The starting design is a 74-residue minibinder that lays its second helix across the strands of its target, a ChsH2 C-terminal OB-fold domain-containing protein from Mycobacteriaceae. All structures and binding effects described here are computed, not measured.

Target sequence: MSALIAQDLFRVEGERAVLLGSRRTSVGVVKFPAERPELFDARPEIQRDIVPVELSTTGTLFTYTTQEFAPPLPYRGDRSPEHFQPYIVGYIELPEGLLVETLIVGVNAGDLRIGQPMRSTTTTVRFTDGQDYLTYAFTPA

Starting sequence: MFDLFFRRMSDAAKLARMQQFYNMLEKNIDHFNEEALERLRRIYRELKKQAPGLSPELRAYYDRIIAILERRFR

Predicted starting complex, target first:
């Protein structure tokens, strides 16, 4: 995860991550990550139809999974230490009509309830280079 | 998921939402707990109810989602 990818995906506002998506105004489709018309050969009318949008910082928990272990035996793919810790991946339904795949932090999996209110936040992830990178996450509201 | 807001979406927005739902199901279908499965059974019944009235493109996505859910529920 690089600083450039993080800059393209969200901005920080206080303790919250504001996700940066896009809307196709003619049909109302909202996407995250944002569609980037400058990165594909889009005609001018398509480029004008796609606008940036900041997404809601609250939503509801649609579902989640717990990533508890390195790959199971007998598959000895590298069980790198940064992946031994349990972490939660969830899907948040935002009012704009989309699901966002995200880390869930600040809560034990046994305390989550599908449908509960969630809010954006940030969290730090450490890569194998030993450096911390800030990324977006969600937590119970 | 099939609230009044969803019903008023354009077909393109519905397709995008259904694609996201299918991708989430494909990644996680074998890992849902019972609470999640109960929700998915309700969604499945609604998909089956709505599918006959849809445009061909939207119907094809509904059918793909119905198929993955039917495999899981059998």
């Amino acid at each position: 995860m690089s600083a450039l990818i993080a800059q393209d995906l969200f901005r920080v506002e206080g303790e919250r991550a504001v996700l940066l998506g896009s809307r196709r105004t003619s049909v109302g489709v909202v996407k995250f990550p944002a569609e980037r018309p400058e990165l594909f050969d889009a005609r001018p009318e398509i480029q004008r139809d796609i606008v940036p949008v900041e997404l809601s910082t609250t939503g509801t928990l649609f579902t989640y999974t717990t990533q508890e272990f390195a790959p199971p035996l007998p598959y000895r793919g590298d069980r790198s230490p940064e992946h031994f810790q349990p972490y939660i991946v969830g899907y948040i339904e935002l009012p704009e009509g989309l699901l966002v795949e995200t880390l869930i932090v600040g809560v034990n999996a046994g305390d989550l309830r599908i449908g509960q209110p969630m809010r954006s936040t940030t969290t730090t992830v450490r890569f194998t280079d030993g450096q911390d990178y800030l990324t977006y996450a969600f937590t119970p509201a | 998921m099939f609230d009044l807001f969803f019903r008023r979406m354009s077909d393109a927005a519905k397709l995008a939402r259904m694609q996201q739902f299918y991708n989430m199901l494909e990644k996680n279908i074998d890992h849902f707990n019972e609470e999640a499965l109960e929700r998915l059974r309700r969604i499945y019944r609604e998909l089956k109810k709505q599918a006959p009235g849809l445009s061909p493109e939207l119907r094809a996505y509904y059918d793909r989602i119905i198929a993955i859910l039917e495999r899981r529920f059998r």

Binder Phe21 and Met24 rest on target Phe62, while binder Arg17 and Lys27 form salt bridges with target Glu93 and Glu101, respectively. From helix 3, binder Glu35 and Arg39 reach the target backbone. Each round alters the parent sequence, the best design up to that point.

## Round 1

R17N, Q20Y, N28W and A36K enter together. Binder Arg17 pairs with target Glu93, Gln20 hydrogen-bonds to the backbone of target Leu99, Asn28 touches target Thr65, and Ala36 grazes target Thr63 and Ile114. With these changes, predicted affinity is much lower. No reliable binding pose emerges; a lost salt bridge and added bulk may both contribute.

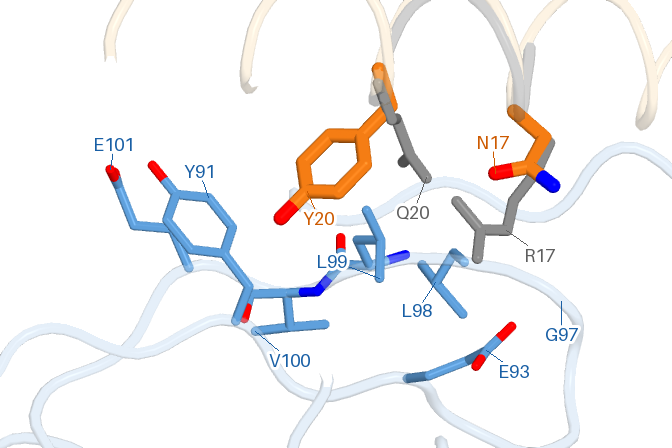
R17N and Q20Y overlaid on the parent pose near target Glu93 and Leu99, with old side chains gray, new ones orange and target residues blue. Dashes in these pictures mark polar contacts in a single prediction; only those that persist from model to model count as bonds in the text.

## Round 2

This round combines A12L, A16I, K27E and E35D. Binder Ala12 and Ala16 touch target Val27 and Val29, Lys27 pairs with target Glu101, and Glu35 bonds to the backbone of target Ile114. The set is predicted to be strongly unfavorable for binding. Its placement is uncertain, perhaps because binder Glu27 would repel target Glu101 and the shorter Asp35 may miss its partner.

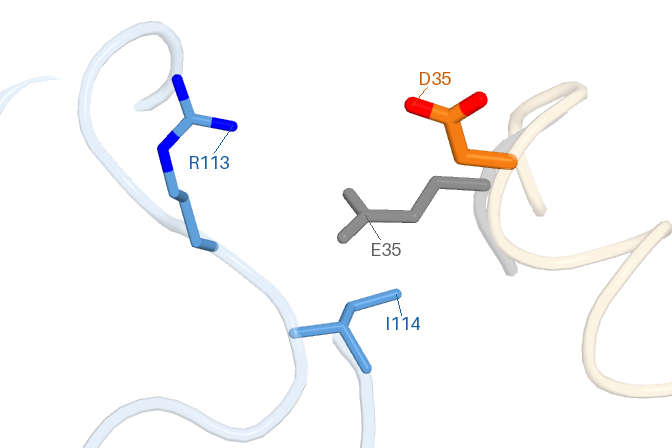
E35D overlaid on the parent pose beside target Arg113 and Ile114.

## Round 3

N28D and H31Y replace two helix 2 residues that contact target Thr65. The pair is predicted to make a tighter binder and is carried forward. Both keep that contact, and binder Asp28 also packs against and hydrogen-bonds to target Tyr91. That bond may outweigh the nearby like charge of target Glu101, although the two changes are not separated here.

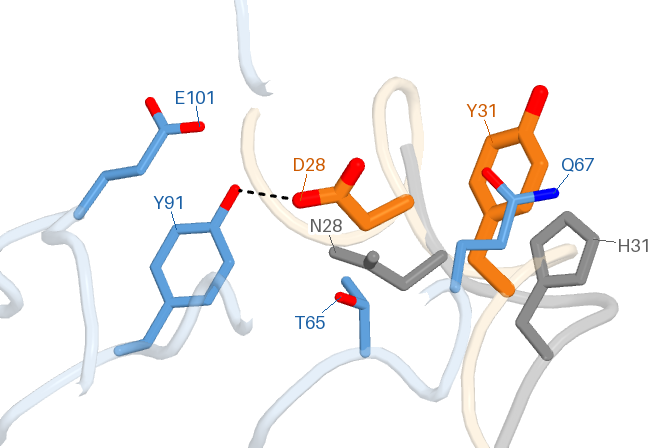
N28D and H31Y with target Thr65, Gln67, Tyr91 and Glu101.

## Round 4

A16Y enlarges a helix 2 residue that touches only target Val29. In the model, this change favors binding, and it joins the parent sequence. Binder Tyr16 lies against target Val29, Val30, Lys31 and Leu98 and hydrogen-bonds to the backbone of target Phe32, while binder Gln20 shifts its packing from target Leu98 to Leu99. The ring probably fills space that alanine leaves empty, with the hydroxyl anchoring it.

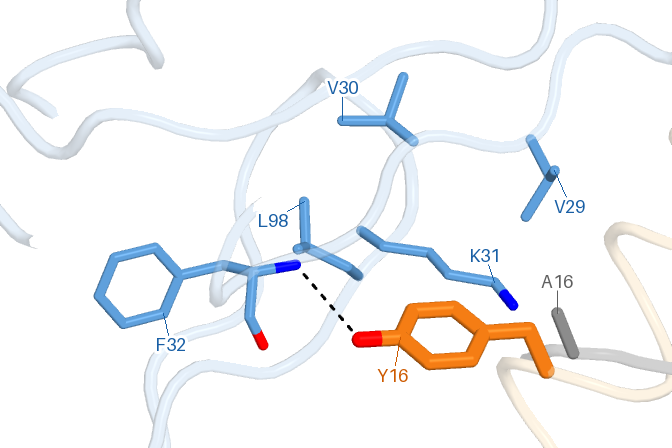
A16Y among target Val29, Val30, Lys31, Phe32 and Leu98.

## Round 5

S10F and A13V alter two small residues: binder Ser10 bonds to the backbone of target Val27, and Ala13 touches target Val29. Once both are present, affinity is expected to drop sharply. The model finds no dependable complex. Phenylalanine lacks serine's hydroxyl, and either larger side chain could crowd this edge.

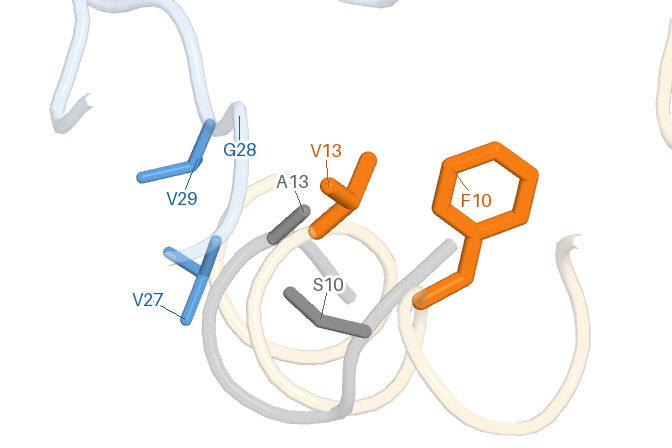
S10F and A13V near target Val27, Gly28 and Val29.

## Round 6

The changes are D3N, K27E, R39F and A60E. Binder Asp3 and Ala60 have no consistent target contact, Lys27 pairs with target Glu101, and Arg39 bonds to the backbone of target Phe62 while touching Ile114. The combination is computed to be highly unfavorable for binding. No pose is well supported, plausibly because it reverses the charge at binder position 27 and removes the hydrogen-bond donor at 39.

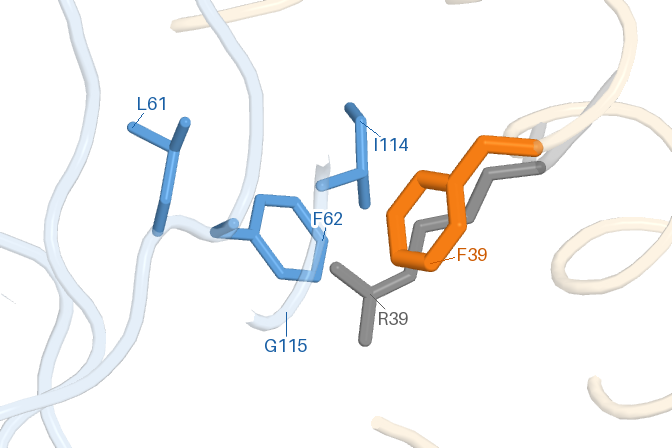
R39F overlaid on the parent pose near target Phe62 and Ile114.

## Round 7

Q20N, D30L, F32L and R39W come next. Binder Gln20 and Arg39 bond to the target backbone, Asp30 brushes target Gln67, and Phe32 covers target Thr63, Tyr64 and Thr65. The predicted result is a far looser binder, with no settled pose. Reduced packing at binder position 32 or a rigid ring at 39 could be responsible.

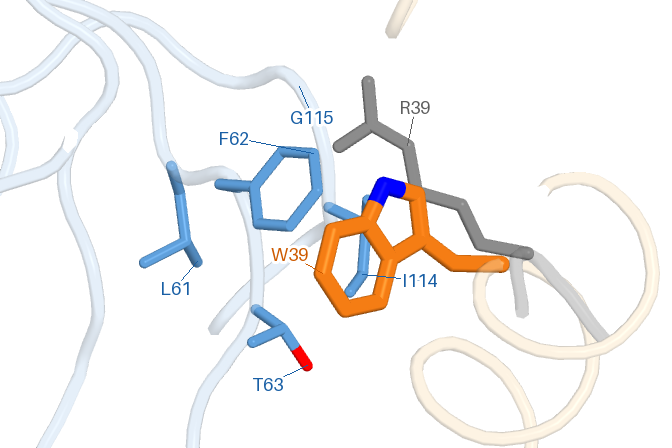
R39W overlaid on the parent pose near target Phe62, Thr63 and Ile114.

## Round 8

F21I replaces a binder ring that rests on target Phe62. Its modelled influence on binding is roughly neutral, and the parent sequence stands. Binder Ile21 keeps the contact, suggesting that an aromatic ring is not essential here. Binder Phe2 replaces Met1 against target Phe62, while Met9 and Ser10 lose their contacts with target Gly97 and Val27.

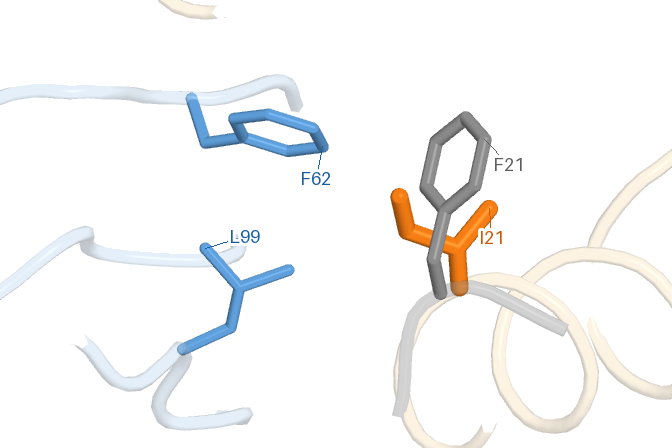
F21I beside target Phe62 and Leu99.

## Round 9

F21L and K27M alter the binder's contacts with target Phe62 and Glu101, respectively. With both in place, computed affinity is much lower, and the binder cannot be placed reliably. Since isoleucine is tolerated at position 21, the lost salt bridge is the likelier cause, although leucine may fit differently.

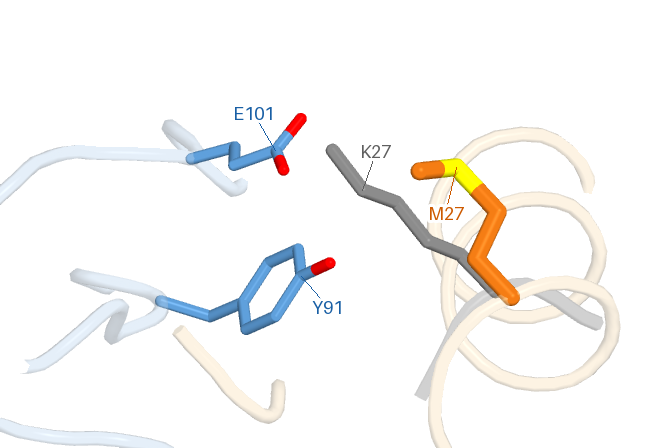
K27M overlaid on the parent pose near target Tyr91 and Glu101.

## Round 10

Y16F, Q20M, E35T and R39Q replace binder residues that hydrogen-bond to the backbone of target Phe32, Leu99, Ile114 and Phe62, respectively. Glu35 also bonds to target Tyr64. The set is predicted to be very unfavorable for binding. No convincing pose results, possibly because several polar anchors are removed or shortened at once.

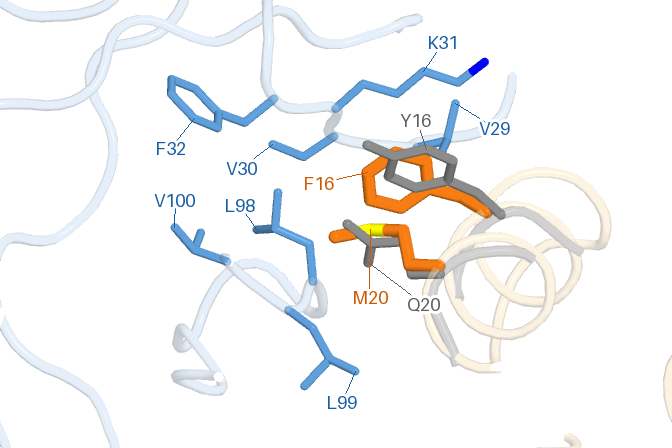
Y16F and Q20M overlaid on the parent pose near target Lys31, Phe32 and Leu99.

## Round 11

F21V is paired with Y31H, which restores the starting histidine. Binder Phe21 touches target Phe62; in the current model, Tyr31 spans target Thr65, Gln67 and Phe69 and forms a backbone hydrogen bond with Thr66. The pair is expected to make a much looser binder.

Binder Val21 still meets target Phe62, but His31 keeps only target Thr65. Binder Ala13 leaves target Val29, Tyr16 loses its hydrogen bond, and Asp28 no longer packs on target Tyr91. The smaller side chains may seat the whole helix less well.

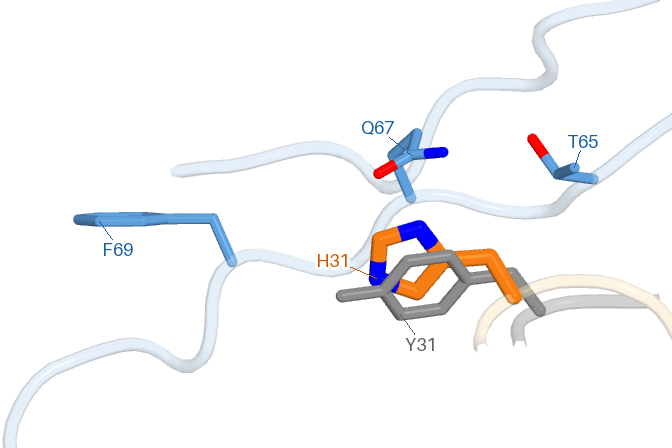
Y31H beside target Thr65, Gln67 and Phe69.

## Round 12

R17N and M24L both lie in helix 2. Binder Arg17 pairs with target Glu93 and touches Leu99, while Met24 meets target Phe62, Thr63 and Tyr91. In the prediction, these changes strongly disfavor binding and leave the pose unresolved. Asparagine gives up both charge and reach, and branched leucine may fit less easily than flexible methionine.

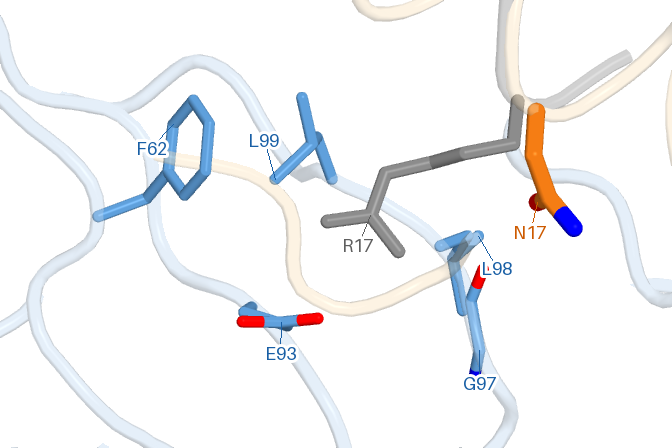
R17N overlaid on the parent pose near target Glu93 and Leu99.

## Round 13

D3N changes a binder residue with no steady target contact, and R39K changes the one bonded to the backbone of target Phe62. Predicted affinity rises, and both enter the parent sequence. Binder Lys39 reproduces arginine's contacts, Asn3 gains none, and Met24 loses its contact with target Thr63. These contacts do not explain the gain.

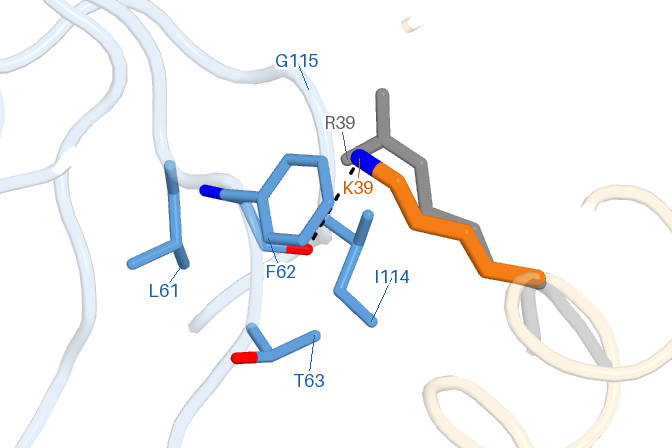
R39K near target Phe62, Thr63 and Ile114.

## Round 14

R17Q and K39D replace the binder's positive residues at target Glu93 and the Phe62 backbone. The pair is modelled as highly unfavorable for binding, with no trustworthy pose. Glutamine cannot form the salt bridge, and short, acidic aspartate is probably unable to replace lysine's hydrogen bond.

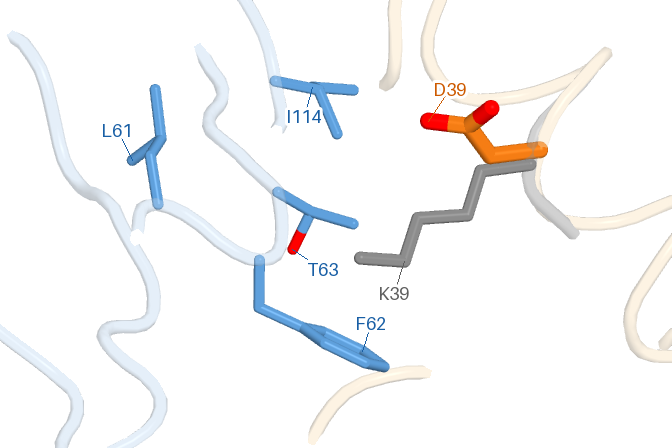
K39D overlaid on the parent pose near target Phe62 and Ile114.

## Round 15

This round combines F5R, R17F, Q20N and A36G. Binder Phe5 touches target Glu96 and Gly97, and Arg17 pairs with target Glu93. Binder Gln20 packs on target Leu98 and Leu99 and bonds to the latter's backbone, while Ala36 skims target Thr63 and Ile114. The set is predicted to make a tighter binder and becomes the parent sequence.

Binder Arg5 takes over the salt bridge to target Glu93 and touches Pro95. Binder Phe17 packs against target Glu93, Leu98 and Leu99, and Phe21 now reaches Leu99 too. Binder Asn20 and Gly36 make only marginal contact. Moving the charge may free position 17 for hydrophobic packing, whereas the earlier asparagine and glutamine variants had no replacement charge. No single change can be credited.

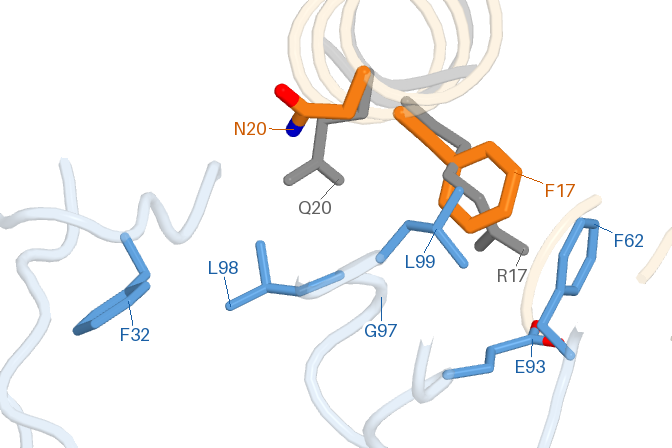
R17F and Q20N near target Glu93, Leu98 and Leu99.

## Round 16

E35A and I43K alter helix 3, where binder Glu35 bonds to the backbone of target Ile114 and Ile43 touches target Phe62. Together they are computed to disfavor binding heavily, leaving no reliable pose. Alanine cannot make that side-chain bond, and lysine may suit the hydrophobic patch poorly.

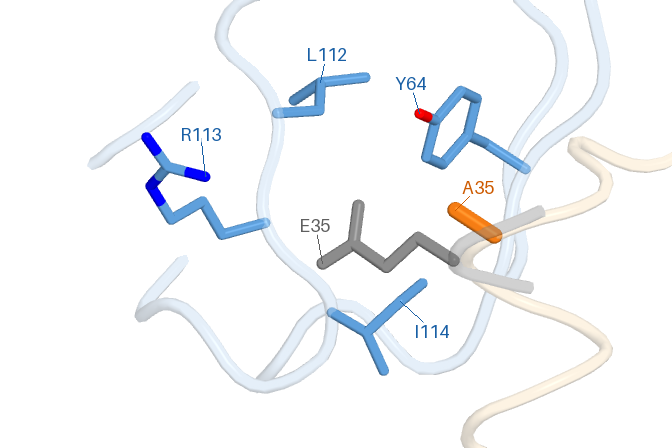
E35A near target Tyr64, Arg113 and Ile114.

## Round 17

M1R and K27N replace binder Met1, which touches target Phe62, and Lys27, which pairs with target Glu101. With these changes, expected affinity is far lower and the placement is uncertain. Every variant lacking Lys27 fares poorly, which points to the salt bridge, although none changes that residue alone.

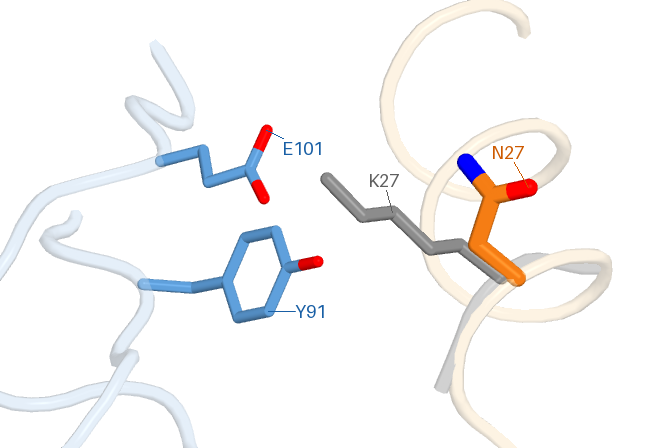
K27N overlaid on the parent pose near target Tyr91 and Glu101.

## Round 18

The changes are Y16M and E35R. Binder Tyr16 packs on target Val29, Lys31 and Leu98 and bonds to the Phe32 backbone, while Glu35 bonds to the backbone of target Ile114. The pair is predicted to be strongly unfavorable for binding, and no clear pose emerges. Methionine lacks the ring and hydroxyl, and arginine probably cannot accept the hydrogen bond that glutamate does.

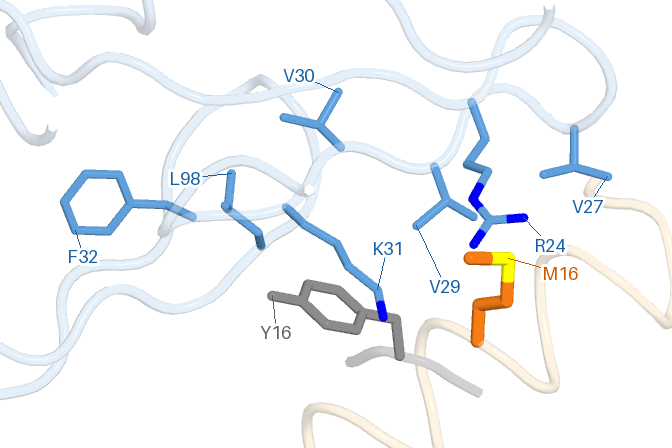
Y16M near target Val29, Lys31, Phe32 and Leu98.

## Final design

The round 15 design is the best overall, carrying D3N, F5R, A16Y, R17F, Q20N, N28D, H31Y, A36G and R39K. Its predicted binding is far better than that of the start, and its interface is modelled with confidence.

Final sequence: MFNLRFRRMSDAAKLYFMQNFYNMLEKDIDYFNEEGLEKLRRIYRELKKQAPGLSPELRAYYDRIIAILERRFR

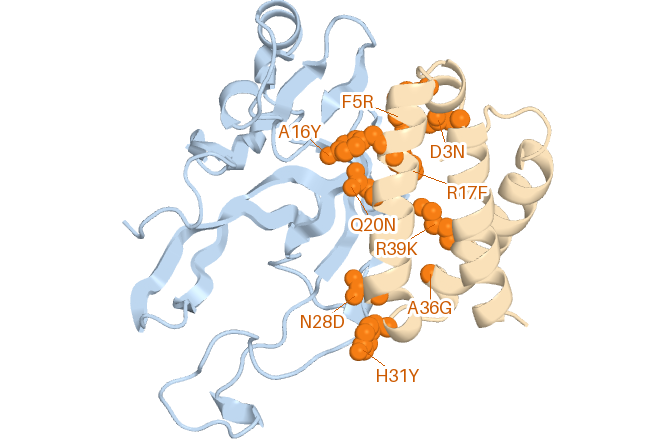
The final complex, with the target pale blue, the binder pale orange and side chains that differ from the start as orange spheres.

## What the target favors

The predictions favor tyrosine at binder position 16, the only gain traced to a single change, where it packs on the target's strands and bonds to the backbone. They also favor hydrophobic cover for target Phe62 and Leu99, supplied by binder Phe17, Phe21, Met24 and Ile43, with isoleucine tolerated at 21 in an earlier parent. Binder Asp28, Tyr31 and Phe32 suit the surface around target Tyr91 and Thr65.

Around this core, the models favor a positive partner for target Glu93, from binder position 17 or from position 5 alongside Phe17, and binder Lys27 for target Glu101. Glutamate at binder position 35 and lysine or arginine at 39 maintain the bonds to the target backbone.

Designs are predicted to fare poorly when they leave either target glutamate unpaired, lose the helix 3 anchors, shrink binder positions 21 and 31 together, or enlarge 10 and 13 together. These cautions rest on combined changes, so each position's share remains an inference.